The target is an AraC family transcriptional regulator from Streptomyces.

Target sequence: MLAVRLGVQDTLPTETRNTVLLARINAFIDHHLGDPELCPAAIAAHHHISVPTLHLLFQSEPETVSARIRRRRLEHCHADLTDPRLRRRSISAIAARWGFLRPADFSRAFRAAYSVAPRELRQAALRSAPDARRGARSDK

Starting minibinder sequence: SELEEKLKEALKAIKSGKDLERAYEIVKSFGNEELAKQFKEAIDDKADADELEDIAYKAMYRALEEERKQQ

In silico complex, binder last:
Amino acid sequence: MLAVRLGVQDTLPTETRNTVLLARINAFIDHHLGDPELCPAAIAAHHHISVPTLHLLFQSEPETVSARIRRRRLEHCHADLTDPRLRRRSISAIAARWGFLRPADFSRAFRAAYSVAPRELRQAALRSAPDARRGARSDK
Amino acid sequence: SELEEKLKEALKAIKSGKDLERAYEIVKSFGNEELAKQFKEAIDDKADADELEDIAYKAMYRALEEERKQQ
């Protein structure tokens, strides 16, 4: 049984407390993806639990806490890369927005997740995306 | 416990970055072949310390769970 101290929730069944805590941790992750300091130690500190307790809480999850952070960061990068409104944003700026400090680390992680380079994904997506300003691009 | 002490040794090796082979042997000793494979793949992929530590914790907790099932 996970021995987690949830001050205001001490009377709840352990499974309910763990479910609430996981939901809070997932919300925290989602709100802090752009912070390069987001890590298991920071999550544990914010929620007033130990690092071992955090990992025990994630034992039943389909992925580790660090894998979840990386996956969600990459999902946001993917969305930005395919957004025509951001086509002039540099790839390094998109990566930095979502917490990737070093461009090479981002490129490697992105290729591992999507089997394509970030630049190539953006080029393909922008080629097929409807252009909201298509009429404005008539010959001038 | 003995599993927790082994985990502490693996975490120290991971944080130093100098003894990932020892960390791998410890993770393997926890007995879950799939997690040991994931750990080795993460080393080969140059995963950072947080990712390696996450797998090590998972492997240790699965071993602890398996001990409890057998009692």

All structures and binding effects here are inferred by computation, not observed in experiments.

## Variant 1

Would mutating the binder's Asp50 to Met and Tyr61 to Phe give a better binder?

Result: No, it is predicted to be far worse. In the parent sequence, both sit on helix 4: Asp50 rests against target Pro40, while Tyr61 hydrogen-bonds to the target's Pro52 backbone and lies against its His55, Leu56 and Gln59. The variant has no reliable placement, and neither mutation can be blamed alone.

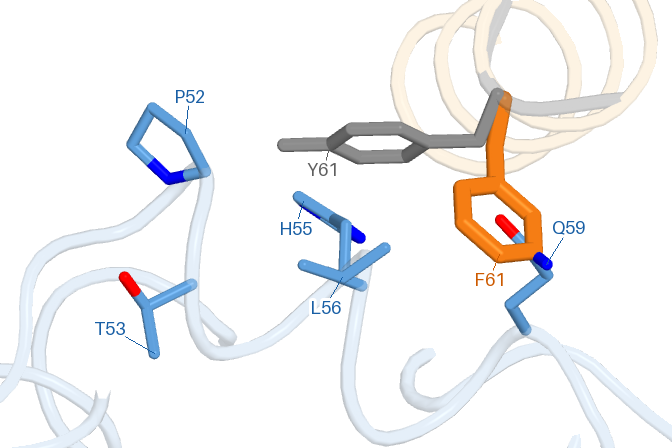
Tyr61 to Phe, overlaid on the parent's pose, with the old side chain gray, the new one orange, and target Pro52, His55, Leu56 and Gln59 blue. These views use one predicted model apiece and draw its polar contacts as dashes; the text goes by what most predictions agree on, which may be fewer bonds.

## Variant 2

How would binder mutations Glu51 to Arg and Tyr57 to His change the interaction?

Result: They are predicted to weaken it greatly. On the parent's helix 4, Glu51 forms a salt bridge with target Arg70, and Tyr57 covers target Val51, Pro52 and His55. The variant's position is uncertain, but charge repulsion and a smaller, more polar ring could both hurt.

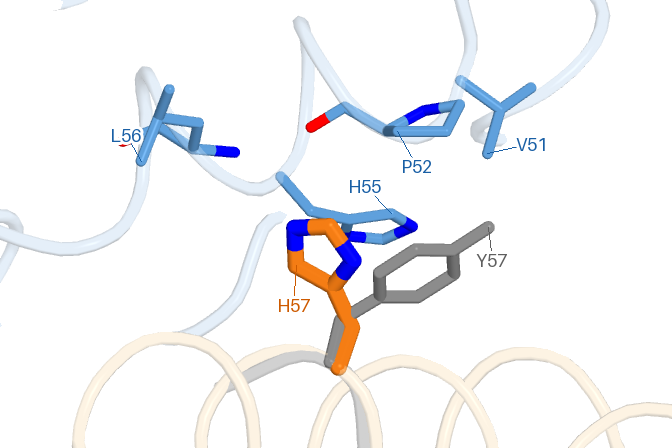
Tyr57 to His, overlaid on the parent's pose, near target Val51, Pro52 and His55.

## Variant 3

Is the binder better, worse or equivalent with Met60 to Phe and Glu65 to Arg?

Result: Far worse, by prediction. Binder position 60 makes no lasting target contact with either side chain. Binder Glu65 hydrogen-bonds to target Gln59, which Arg only grazes. That lost bond or the bulkier Phe may outweigh the new packing of binder Tyr61 against target Pro52.

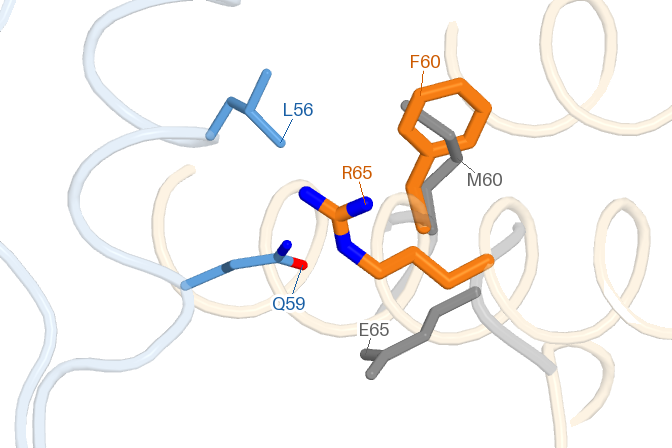
Glu65 to Arg and Met60 to Phe, with target Leu56 and Gln59.

## Variant 4

Is changing the binder's Asp45 to Glu and Arg62 to Leu favourable?

Result: It is predicted to be about neutral, so the parent sequence stays. Binder position 45, on helix 3, only skims target Arg108 either way. Binder Leu62 trades a hydrogen bond to the target's Gln59 backbone for packing against that residue, perhaps an even exchange.

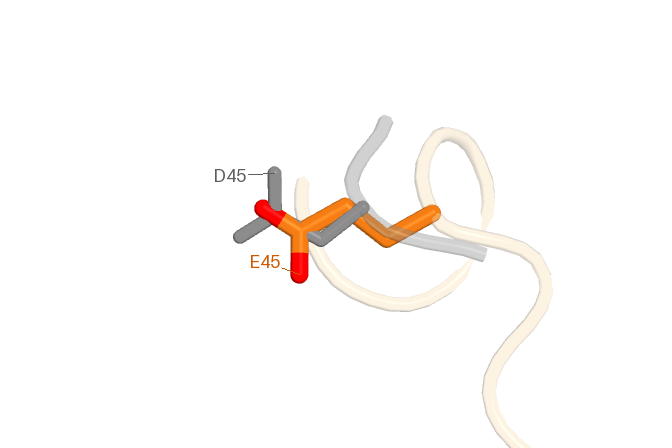
Asp45 to Glu, with no target residue close enough to draw.

## Variant 5

What verdict would you give Tyr57 to Ile with Glu65 to Ala in the binder?

Result: Unfavourable; predicted binding falls sharply. No dependable pose emerges. Ile probably cannot match the ring's broad contact with target Val51, Pro52 and His55, and Ala's side chain cannot hydrogen-bond to target Gln59.

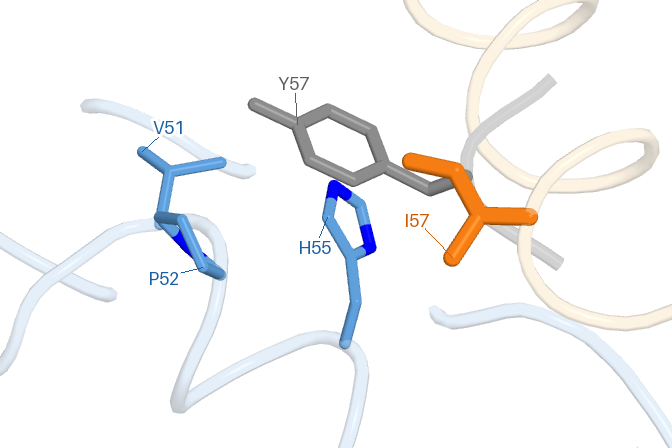
Tyr57 to Ile, with target Val51, Pro52 and His55.

## Variant 6

Does a binder with Tyr57 to Val and Glu65 to Gln outperform the parent sequence?

Result: No, it is modelled as a much poorer binder. Its placement is unresolved. Gln can still form hydrogen bonds, so suspicion falls on the missing ring, although the binder also loses a negative charge.

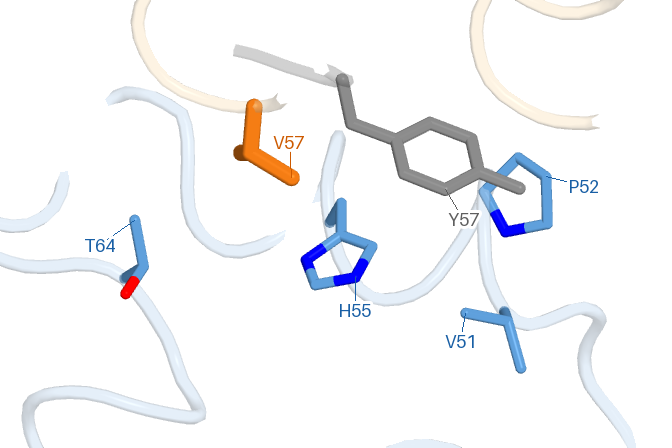
Tyr57 to Val, with target Val51, Pro52, His55 and Thr64.

## Variant 7

Would Glu51 to Trp and Tyr61 to Arg improve the binder?

Result: No, it is expected to bind far worse. No clear binding arrangement is found. Trp cannot keep the salt bridge to target Arg70, and a charged Arg may suit the surface around target Leu56 poorly.

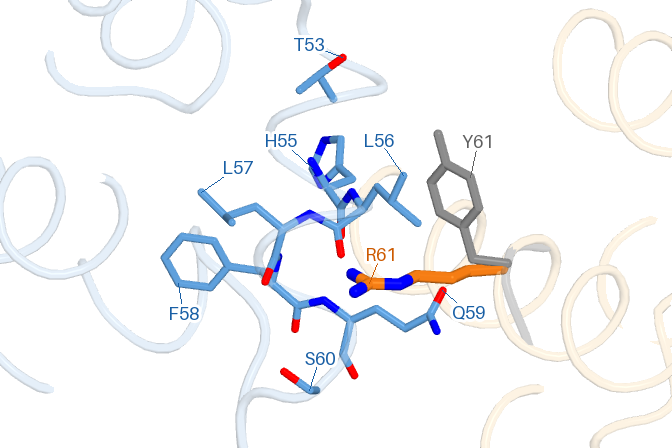
Tyr61 to Arg, overlaid on the parent's pose, near target His55, Leu56 and Gln59.

## Variant 8

How would binder mutations Glu51 to Asp and Arg62 to Gln affect the interaction?

Result: They are predicted to strengthen it, and this variant becomes the parent sequence. Binder Asp51 keeps the salt bridge to target Arg70, while Gln62 loses the backbone hydrogen bond to target Gln59 and only brushes it. The shorter acid may hold the bridge with less flexibility to give up, but its effect is not isolated.

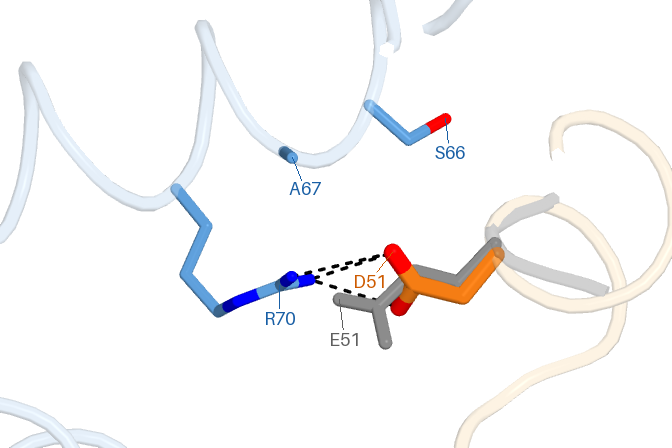
Glu51 to Asp, with target Ser66, Ala67 and Arg70.

## Variant 9

Do Asp50 to Tyr and Asp54 to Tyr make the binder better, worse or equivalent?

Result: Far worse, as computed. The parent's Asp54, on helix 4, nestles against target His55, Thr64 and Ser66, hydrogen-bonding to the last two and to the Ser66 backbone. The variant cannot be placed reliably. A large ring plausibly disrupts that network, though the second Tyr, near target Pro40, may contribute.

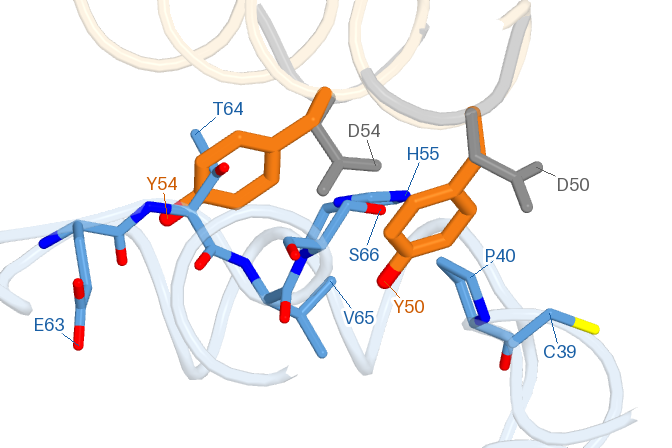
Asp54 to Tyr and Asp50 to Tyr, overlaid on the parent's pose, near target Pro40, His55, Thr64 and Ser66.

## Variant 10

Are binder mutations Asp51 to Pro and Tyr57 to His favourable?

Result: No, they are predicted to be strongly unfavourable. The pose is uncertain. Pro removes the charge that pairs with target Arg70 and may distort helix 4, while His offers target Val51 and Pro52 less nonpolar surface.

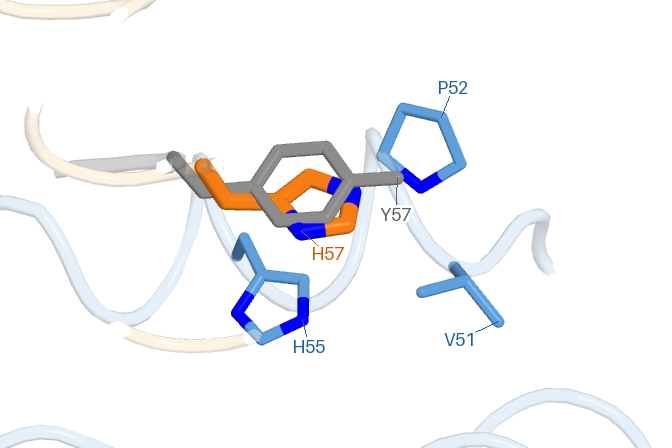
Tyr57 to His, with target Val51, Pro52 and His55.

## Variant 11

What is your verdict on Asp45 to Ser with Tyr57 to Lys in the binder?

Result: Unfavourable; computed binding drops steeply. The variant finds no convincing position. Binder Asp45 hardly reaches target Arg108 to begin with, so replacing a packed ring with flexible, charged Lys is the likelier cause.

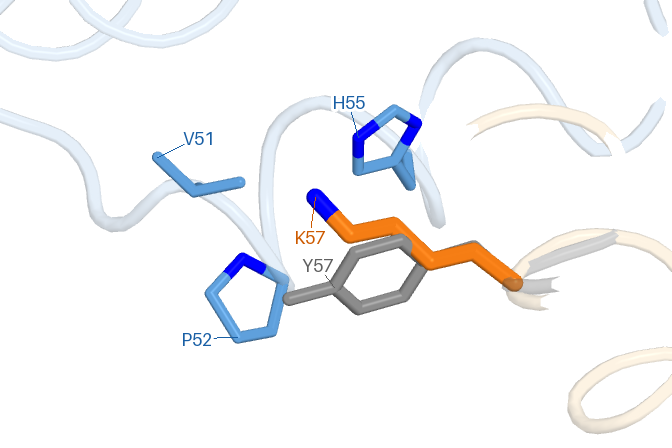
Tyr57 to Lys, overlaid on the parent's pose, near target Val51, Pro52 and His55.

## Variant 12

Is the binder with Ile55 to Leu and Tyr61 to Phe better than the parent sequence?

Result: Yes, it is predicted to bind better, and both mutations carry forward. Binder position 55, on helix 4, only grazes target Thr64 before and after. Binder Phe61 gives up the hydrogen bond to the target's Pro52 backbone but lies against its Pro52, His55, Leu56 and Gln59, suggesting that this patch needs no hydroxyl.

Neither mutation earns sole credit. Variant 1 also contains Phe61, so its decline may reflect Met50 or the different parent.

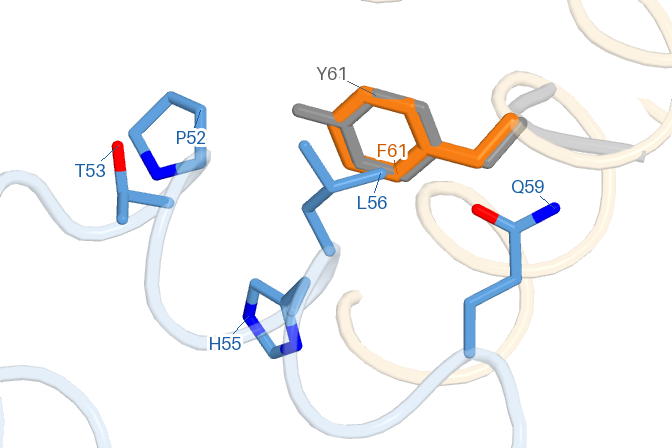
Tyr61 to Phe, with target Pro52, His55, Leu56 and Gln59.

## Variant 13

Would mutating the binder's Asp50 to Gly and Asp54 to Tyr improve it?

Result: No, predicted binding is far worse. There is no trustworthy pose. Gly leaves no side chain to meet target Pro40 and may loosen the helix, while Tyr probably breaks the hydrogen bonds to target Thr64 and Ser66.

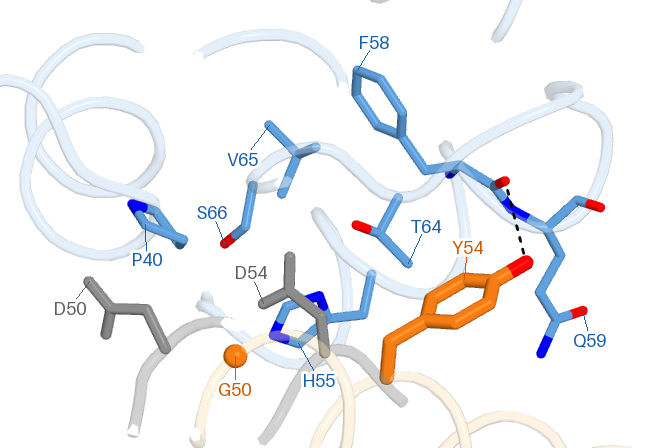
Asp54 to Tyr and Asp50 to Gly, with target Pro40, His55, Thr64 and Ser66.

## Variant 14

What would binder mutations Tyr57 to Asp and Gln62 to Ala do to the interaction?

Result: They are expected to weaken it severely. Placement is again doubtful. Binder Gln62 has little contact to lose, so the likelier problem is a short acid facing the target's nonpolar Val51 and Pro52.

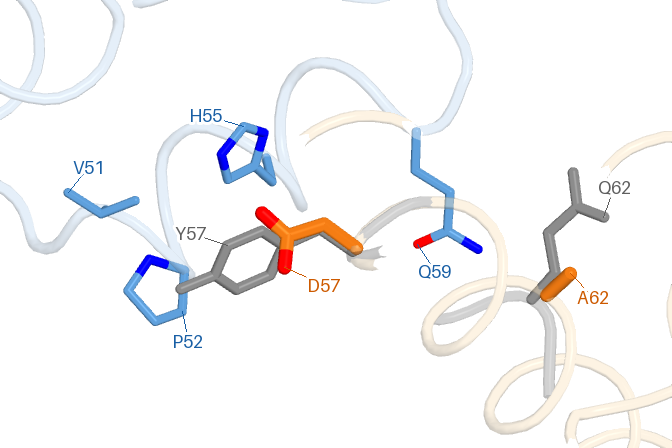
Tyr57 to Asp and Gln62 to Ala, overlaid on the parent's pose, near target Val51, Pro52, His55 and Gln59.

## Variant 15

With Asp51 to Phe and Asp54 to Glu, is the binder better, worse or equivalent?

Result: Far worse in the model. No settled arrangement emerges. Phe cannot form a salt bridge with target Arg70, and Glu, though still acidic, may be too long for the site at target Thr64 and Ser66.

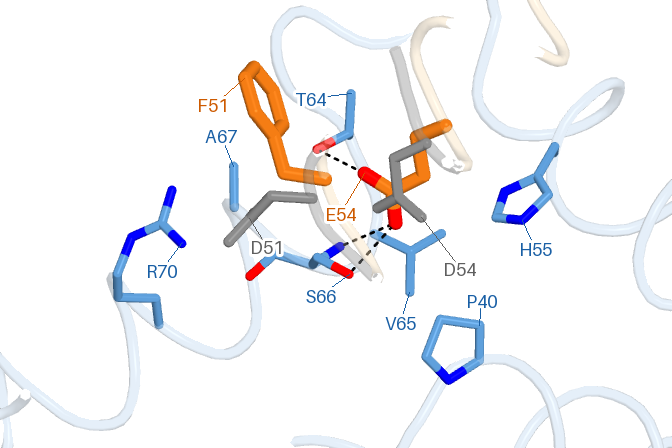
Asp54 to Glu and Asp51 to Phe, with target His55, Thr64, Ser66 and Arg70.

## Variant 16

Is changing the binder's Asp50 to Tyr and Asp51 to Gln favourable?

Result: No, it is predicted to be very unfavourable. Binder Tyr50 reaches target Cys39 as well as Pro40. Binder Gln51 touches and hydrogen-bonds to target Arg70, but the salt bridge is gone. The added contacts may be poor compensation for losing two negative charges.

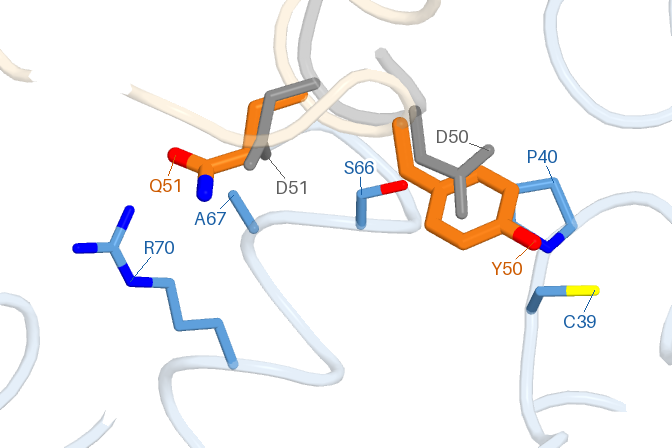
Asp50 to Tyr and Asp51 to Gln, with target Cys39, Pro40 and Arg70.

## Variant 17

How would you judge Gly31 to Ser with Asp51 to Glu in the binder?

Result: Unfavourable; predicted binding goes down. Binder position 31, in a loop, has no stable target contact, and Glu51 keeps the salt bridge to target Arg70, so contacts do not explain the decline. A preference for Asp would agree with variant 8, but the loop mutation could also matter.

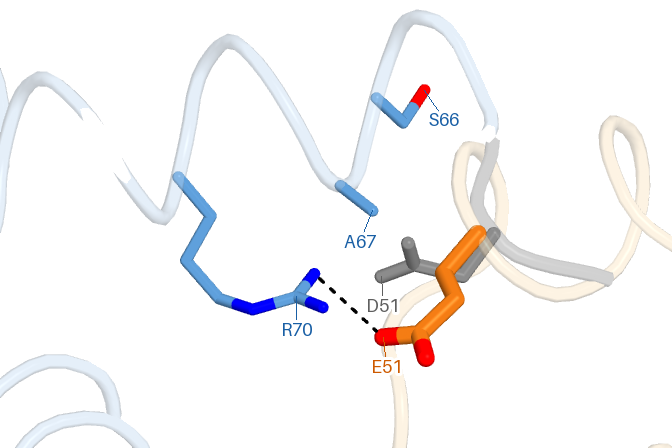
Asp51 to Glu, with target Ser66, Ala67 and Arg70.

## What the target wants

The best design is variant 12, predicted to bind far better than the start. It carries Glu51 to Asp, Ile55 to Leu, Tyr61 to Phe and Arg62 to Gln.

Final sequence: SELEEKLKEALKAIKSGKDLERAYEIVKSFGNEELAKQFKEAIDDKADADDLEDLAYKAMFQALEEERKQQ

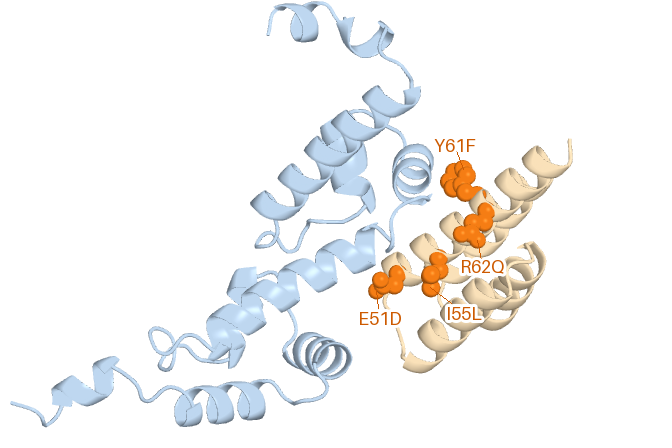
The final complex, with the target pale blue, the binder pale orange and the mutated side chains as orange spheres.

The predictions favour a binder whose helix 4 presents short acids followed by aromatic rings. Asp50 rests on target Pro40, Asp51 pairs with target Arg70, and Asp54 hydrogen-bonds to target Thr64 and Ser66. Tyr57 covers target Val51, Pro52 and His55, and Phe61 extends that packing to target Leu56 and Gln59. Binder positions 45 and 62 appear more tolerant, and Glu65 is not among the final design's main contacts.

Because every variant pairs two mutations, rules for single positions remain inferences. The predictions argue against replacing the binder's Asp50 or Asp54, removing the negative charge at 51, or putting smaller or charged side chains in place of the rings at 57 and 61.